# Interface substitutions in a minibinder against adenylate kinase

Target, adenylate kinase from Natronomonas pharaonis: MSQPKILLLGAPGAGKGTQSSNIVDEYGVDHITTGDALRANKDMETEHGTPREFMEAGELVPDPVVNEIVQAAIDEADGFVLDGYPRNLSQAEYLSDITDVDVVALLDVGRDELVDRLTGRRMDPETGDIYHTEFNMPDDEEVRERLVQRDDDTEETVNERLDVFDENTQPVIDYYEDEGELVRIDGEASPDEVWDDLQAAIDDAL

Starting binder, 80 residues: SARERLYKILYFLYSEEETLRAGDKVEKGLEKGESLAEALKAVSGKALREVLKATGRPVDPDDDEAFARAMAAFLEEIAR

A model of the two together, with the target as the first chain:
């Protein structure tokens, strides 16, 4: 019995990391992110060079190189959850040529909620734990004092980041929706409720 | 490990592309046989200095050697 092949789509702040972990824990699939795949294959020769060559030049790794690296990761996996790829339509079309997928799930979160999540999020660098200024702060004063925020999690910058996502990734969402493959999950629900809905969608597709 | 802790911090602070570039600089130093402290000199920056300040290890903004030693010590401490 083959393991499921899952695409997890969502804007920054939608909760993809949490749900990808749940998918890995429940189904035992490989978690494939573009970052991890590029790191693991930074010296892999592609038709267009290696990822390291572009990184050393201070350049973005071009789509053709990213595509070959992701293909290599997929070829090594029995099942997977793809997180952060495809990020544009060209990548989505490439992916359709190299693998089938069982589920394309969108964690659907409104812009106001995404802005709230990103602007209020904090991290304890000692533990890696994530907190939120409005509804999930640590009790310990020493922990509170050492929390850090990304410079680009300000409201203005967050809206710019979400605009980029809409411009590049909305066509991917439309592509899968037009093909009838997309399942929309209410990402504004609690993490446990999101997981219940996501698990149901994955199980229904098996 | 200290390296896993570094990547967790980088992924929080930076874009994916910035994380990959910073991580590659550190990995390249380690591949040459540098210590983590020696390799971390290549990634000195405002965001990581803010981590050191927030965790009680402030360093002179002009002193990359002090930054690298403090960051390595922090990562090794939290990785235990």
């Amino acid at each position: 019995m083959s393991q499921p092949k899952i695409l997890l789509l969502g804007a920054p702040g939608a909760g993809k990391g949490t749900q990808s972990s749940n998918i890995v824990d429940e189904y035992g699939v490989d978690h494939i992110t573009t970052g991890d795949a590029l790191r693991a294959n930074k010296d892999m020769e592609t038709e267009h060079g290696t990822p390291r060559e572009f990184m050393e030049a201070g350049e973005l790794v071009p789509d053709p190189v990213v595509n070959e690296i992701v293909q290599a990761a997929i070829d090594e996996a029995d099942g997977f959850v793809l997180d952060g790829y495809p990020r544009n339509l060209s990548q989505a079309e490439y992916l359709s040529d190299i693998t089938d997928v069982d589920v394309v799930a969108l964690l659907d979160v409104g812009r106001d909620e995404l802005v709230d999540r990103l602007t209020g999020r904090r991290m304890d660098p000692e533990t890696g734990d994530i907190y939120h200024t409005e509804f999930n702060m640590p009790d310990d004063e020493e922990v509170r004092e050492r929390l850090v925020q990304r410079d680009d999690d300000t409201e203005e910058t967050v809206n710019e980041r979400l605009d980029v996502f809409d411009e590049n990734t909305q066509p991917v969402i439309d592509y899968y929706e037009d093909e009838g493959e997309l399942v929309r999950i209410d990402g504004e629900a609690s993490p446990d409720e999101v997981w219940d809905d996501l698990q149901a969608a994955i199980d229904d597709a098996l | 490990s200290a390296r896993e802790r570094l990547y967790k911090i980088l992924y929080f602070l930076y874009s994916e592309e910035e994380t990959l570039r910073a991580g590659d600089k550190v990995e390249k130093g380690l591949e040459k046989g540098e210590s983590l402290a020696e390799a971390l000199k290549a990634v000195s920056g405002k965001a990581l200095r803010e981590v050191l300040k927030a965790t009680g290890r402030p360093v002179d903004p002009d002193d990359d050697e002090a930054f690298a030693r403090a960051m390595a010590a922090f990562l090794e401490e939290i990785a235990r």

The site has two main patches. On one, target L38, M55, L60 and V61 lie among the charged D36, R39, K42, R52 and E56, facing mostly binder helix 2. The other comprises target R121 to I130 and E145 to D151, and faces binder helices 1, 4 and 5. Binder helix 1 reaches both patches.

All structures and changes in binding described here are computational predictions, not experimental observations. Each round is compared with the reference, the best design up to that point, which is initially the starting binder.

## Helices 1 and 2 across the two patches

Round 1 tests Y7F/E27Q/A54D. In the reference, Y7 rests against target R39, E27 grazes target K42, and A54 lies against target R146. Predicted affinity falls sharply. The variant has no reliably modelled pose, so contacts cannot explain the result. Losing the tyrosine hydroxyl or placing a charge at a close alanine contact could each contribute.

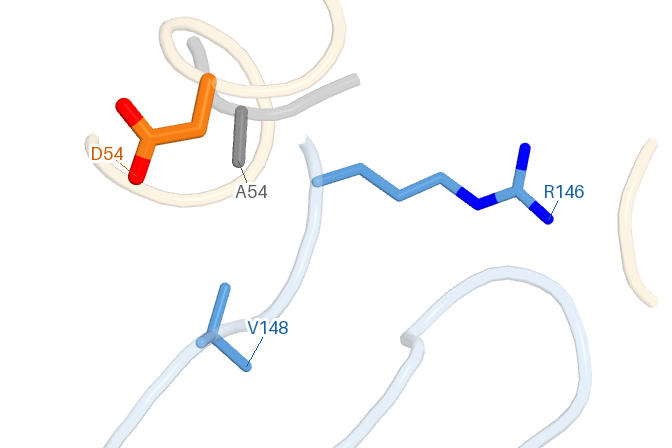
A54D overlaid on the reference pose near target R146 and V148, with the old side chain in gray, the new one in orange and target residues in blue. Throughout, dashed lines are the polar contacts of just the one model drawn; some don't hold up in repeat predictions, and the text doesn't count them.

Round 2 introduces F12S/L20Q. Binder F12 sits in a pocket formed by target R121, R122, M123, I130, V148, Q149 and R150, while L20 covers target G35, L38 and R39. Predicted binding is greatly reduced, and no dependable complex emerges. Both substitutions exchange nonpolar packing groups for polar ones, which probably weakens the hold on both patches, although their shares cannot be separated.

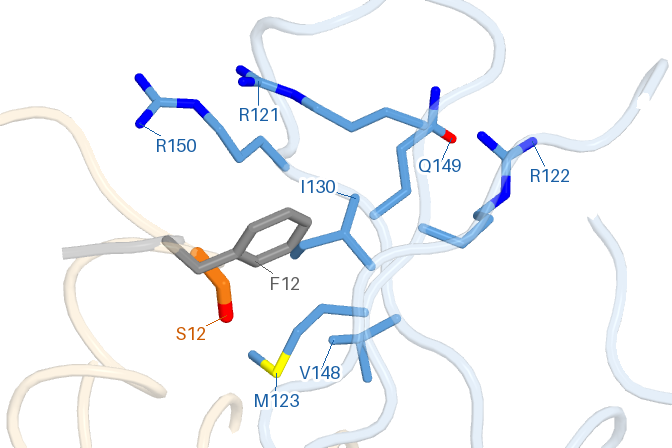
F12S overlaid on the reference pose, with target R121 to M123, I130 and V148 to R150.

Round 3 combines Y11E/E16P/E17Q. Y11 only skims target G35, D36, R39 and R150. E16 contacts target T34 and hydrogen-bonds to the target G35 backbone, E17 touches target L60, and both glutamates pair with target R87. Predicted affinity rises, and the variant becomes the reference.

E11 now forms a salt bridge with target R39, though it also approaches the like-charged target D36. Q17 contacts target L60 and V61 and hydrogen-bonds to the latter's backbone, while P16 makes no persistent contact. An amide can donate a hydrogen bond where a carboxylate cannot, which may suit this loop. The gains apparently outweigh the loss of the bridges to target R87 and of contacts made by binder K8, L20 and E31.

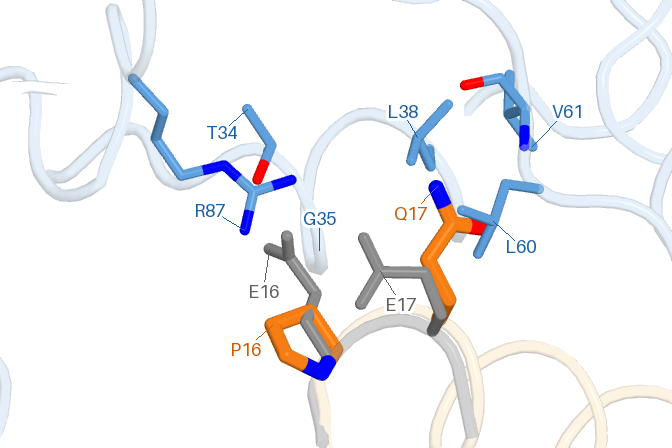
E17Q and E16P with target T34, G35, L38, L60, V61 and R87.

## The helix 1 pocket and its surroundings

Round 4 applies E11D/R21K/F74G. E11 pairs with target R39, R21 leans on target M55, and F74 covers target P125 and E126. Predicted affinity falls steeply, and the binder cannot be placed with confidence. Glycine removes an aromatic contact and tends to destabilize helices, making it a plausible cause, but the shorter reach of D11 and K21 may also matter.

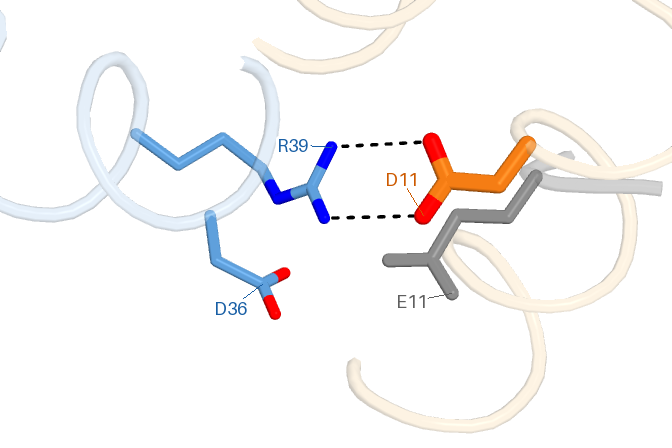
E11D beside target D36 and R39.

Round 5 examines F12I/R21K/F74W, changing the pocket residue along with the same contacts to target M55, P125 and E126. Predicted binding is much reduced, with no trustworthy pose. Nonpolar character alone seems insufficient: branched isoleucine may fill the pocket less well than a flat ring, and tryptophan may be too large at binder position 74. The part played by R21K remains unresolved.

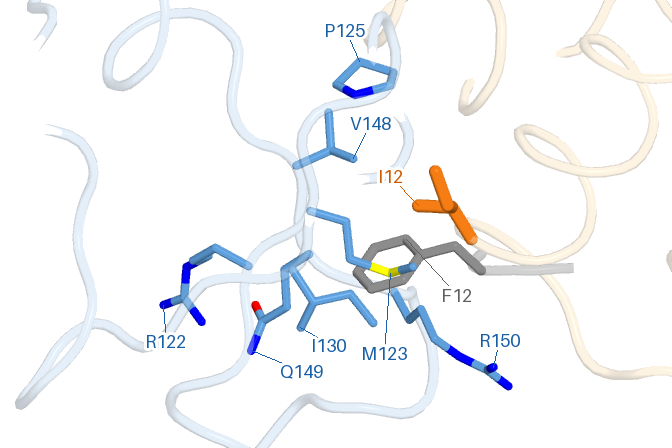
F12I among target R122, M123, P125, I130 and V148 to R150.

Round 6 makes E11K/F12Y/L13Q. E11 lies near target D36 and R39, F12 occupies the pocket, and L13 brushes target R150. The result is a large fall in predicted affinity and an uncertain placement. Lysine could be repelled by target R39, and the tyrosine hydroxyl may lack room or a partner in the pocket.

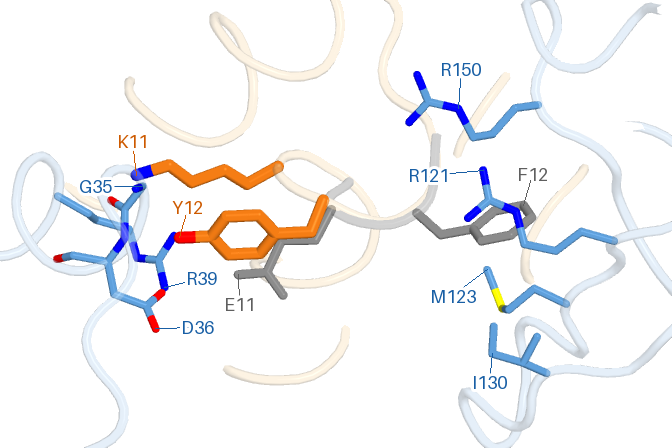
F12Y and E11K overlaid on the reference pose, with target residues including D36, R39, M123, I130 and R150.

## Helix 2, helix 4 and the end of helix 1

Round 7 tests G23M/K28R/T55V. G23 has no stable target contact, K28 pairs with target E56 close to the positive target R52, and T55 lightly touches target P125, E126 and R146. Predicted binding is improved, and all three substitutions are carried forward.

R28 keeps the salt bridge and also lies against target E56, V55 settles onto target P125, and M23 just reaches target R39. Elsewhere, binder E4 gains a salt bridge to target R39, Y7 a hydrogen bond to target D36, and R21 a contact with target G58. Valine probably suits the nonpolar proline ring, and replacing glycine may steady helix 2, but no single substitution can be credited.

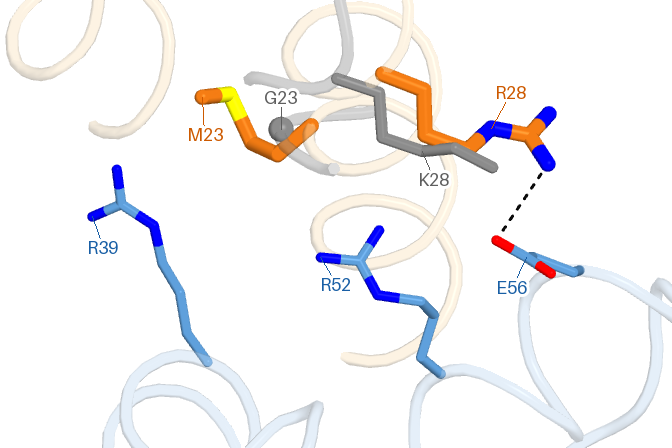
K28R and G23M with target R39, R52 and E56.

Round 8 introduces L13V/Y14F/V55K. L13 sits at the edge of target R150, the Y14 backbone hydrogen-bonds to that arginine, and V55 meets target P125. Predicted affinity falls far below that of the reference, and no clear pose is found. Lysine would bring a positive charge to a nonpolar contact near target R146. The other two changes might disturb the turn that presents the binder backbone to target R150.

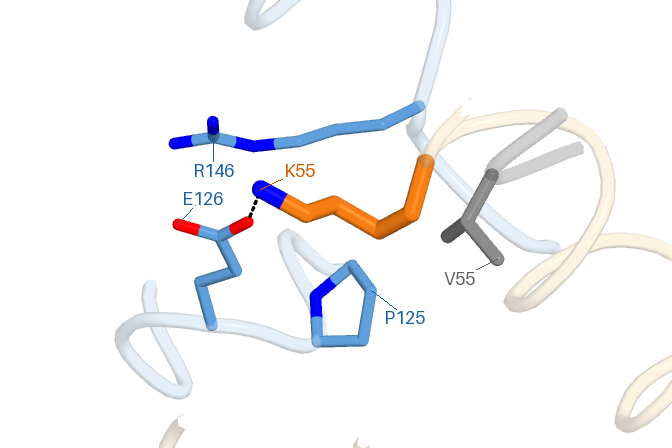
V55K near target P125, E126 and R146.

Round 9 combines R3K/F12R/L20A. R3 has no lasting contact with the target, F12 fills the pocket, and L20 lies against target L38, R39 and M55. Predicted binding is severely reduced, leaving no reliable interface to inspect. Arginine is probably a poor match for a pocket already bordered by arginines, and alanine would give up most of the leucine's packing.

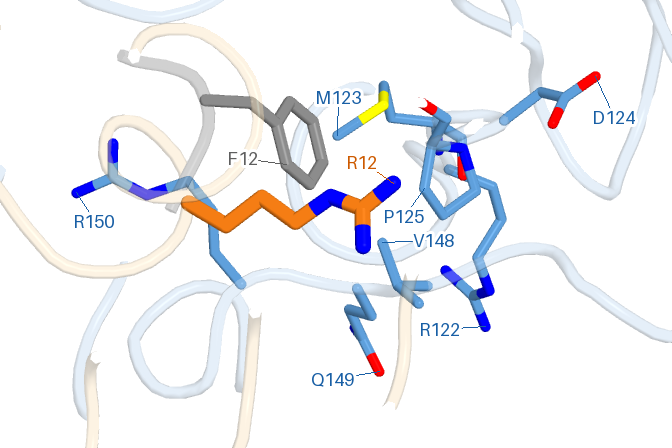
F12R overlaid on the reference pose, with target R122 to P125 and V148 to R150.

Round 10 applies S15A/D24A. S15, in the loop after helix 1, grazes target R150. D24 forms salt bridges with target K42 and R52 but sits close to the negative target E56. Predicted affinity rises, and this variant becomes the reference.

A15 keeps the same marginal contact, while A24 rests on target M55. Binder R21 gains contact with target E59, and binder E31 pairs with target K42, though it now also lies near target E56. A small, helix-favoring side chain beside methionine may be worth more than salt bridges that carry desolvation and repulsion costs. A contribution from S15A cannot be excluded.

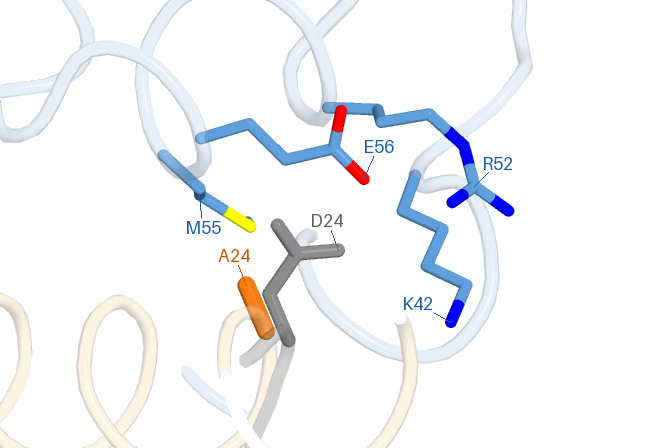
D24A with target K42, R52, M55 and E56.

## Contacts with the target loops at P125 and V61

Round 11 makes V55T/P58D/I78A. V55 contacts target P125, I78 contacts target E126, and the loop residue P58 has no consistent target partner. Predicted binding is strongly reduced. T55 still meets target P125, D58 makes no stable contact, and A78 scarcely reaches target E126. These modest changes do not fully explain so large an effect, and altered packing or loop shape within the binder may be involved.

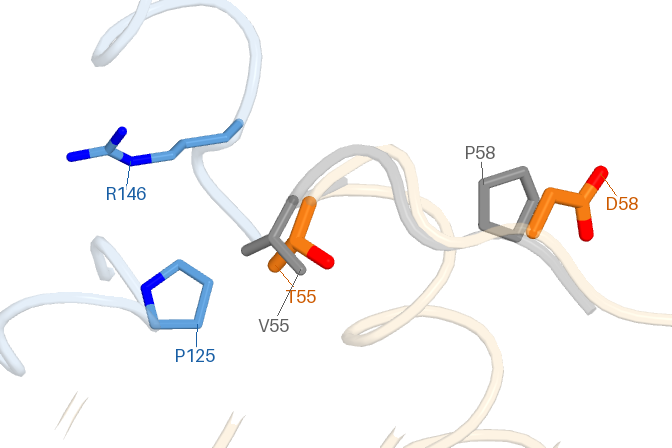
V55T and P58D with target P125 and R146.

Round 12 examines I9W/Q17T/M23W. I9 touches target M123, Q17 holds the target L60–V61 loop, and M23 skims target R39. Predicted affinity falls substantially.

W9 adds packing and a backbone hydrogen bond at target P125, W23 lies on target R39, and binder R21 and E27 also gain contacts. However, T17 loses target V61, the hydrogen bonds from binder Y7 and Y14 disappear, and R21 leaves target M55. Threonine is probably too short to replace glutamine, and the bulky indoles may shift the binder away from its established contacts.

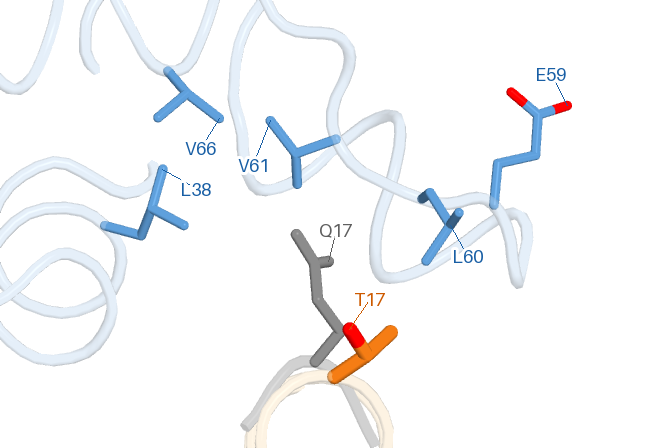
Q17T with target L38, E59, L60, V61 and V66.

Round 13 tests L13W/Q17V/I78K. L13 lightly contacts target Q149 and R150, Q17 hydrogen-bonds to the target V61 backbone, and I78 rests on target E126. Predicted binding is reduced by a wide margin, and the pose is unresolved. Valine cannot supply the side-chain hydrogen bond, and tryptophan may crowd the pocket rim. Any attraction between K78 and target E126 appears not to compensate.

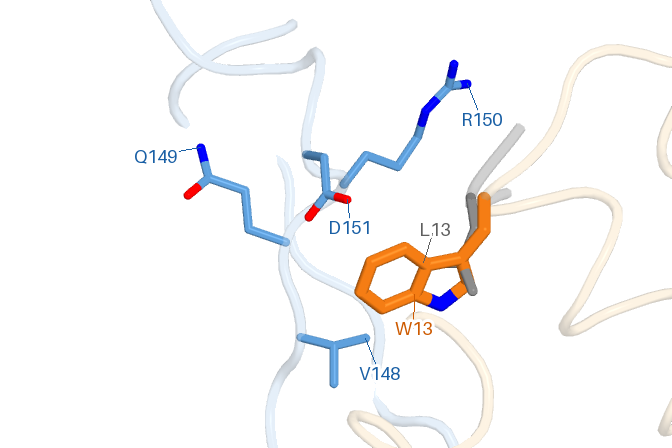
L13W beside target V148, Q149, R150 and D151.

## The charged rim

Round 14 introduces E4I/A15L/R28M. E4 pairs with target R39, A15 brushes target R150, and R28 pairs with target E56. Predicted affinity falls sharply, with no convincing placement of the binder. Removing both charged partners is a likely cause, although leucine may also be too bulky for the loop.

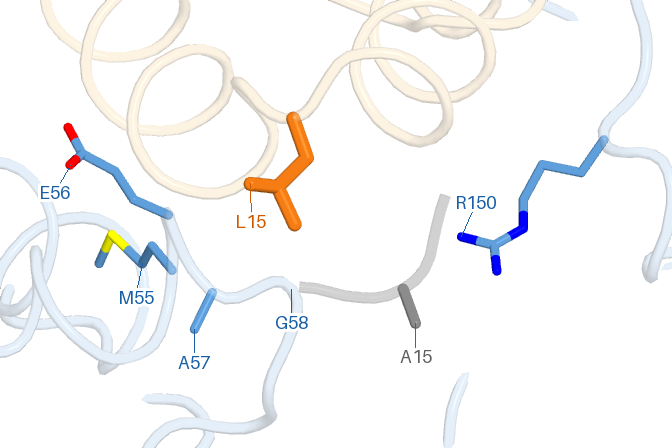
A15L overlaid on the reference pose, with target M55 to G58 and R150.

Round 15 applies Y7Q/E31Q. Y7 hydrogen-bonds to target D36 and lies against target R39, while E31 bridges target K42 and R52 near target E56. Predicted binding is greatly reduced. Q7 still contacts target R39 but lacks the hydrogen bond, and Q31 only grazes target R52 and E56. Binder E11 replaces E4 in pairing with target R39, and L20 loses target G35. The lost hydrogen bond and salt bridges probably outweigh the relief of nearby repulsions.

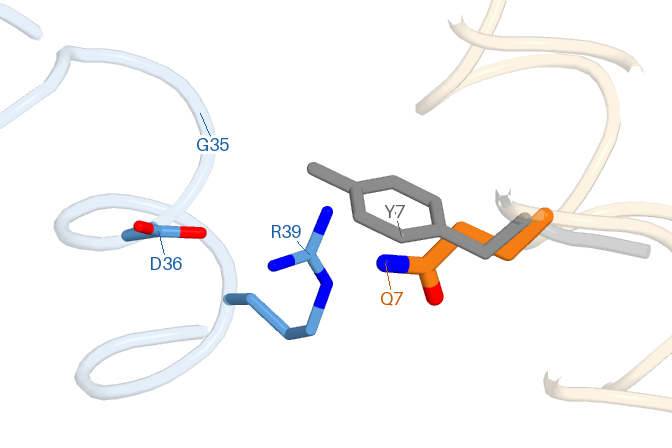
Y7Q with target G35, D36 and R39.

## The whole interface

The best design is the round 10 variant, which carries Y11E/S15A/E16P/E17Q/G23M/D24A/K28R/T55V. Its predicted binding is greatly improved over the starting binder, and its interface is modelled with confidence.

Its sequence is: SARERLYKILEFLYAPQETLRAMAKVERGLEKGESLAEALKAVSGKALREVLKAVGRPVDPDDDEAFARAMAAFLEEIAR

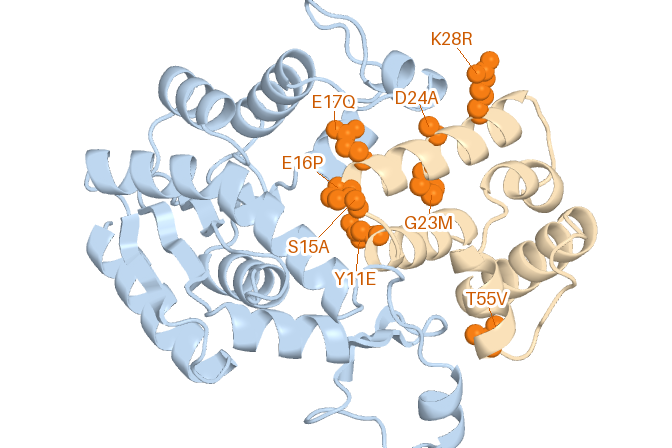
The final complex, with the target in pale blue, the binder in pale orange and side chains that differ from the start as orange spheres.

The predictions favor phenylalanine at binder position 12 in the pocket around target M123 and I130, with the nearby binder backbone bonded to target R150. They also favor nonpolar side chains at L20 and A24 against target L38 and M55, and at V55, F74 and I78 over target P125 and E126. Around these, the preferred polar groups are the Q17 amide at the target V61 backbone, Y7 at target D36, acidic E4, E27 and E31 facing target R39, K42 and R52, and basic R28 facing target E56.

Because substitutions were always tested in combination, these preferences are inferences. The predictions disfavor variants that replace F12, shrink the nonpolar contacts or make them polar, shorten Q17, add tryptophans, or neutralize the rim at binder positions 4, 28 and 31. Not every salt bridge needs preserving, however, since the favored design does without the original acids at binder positions 16, 17 and 24.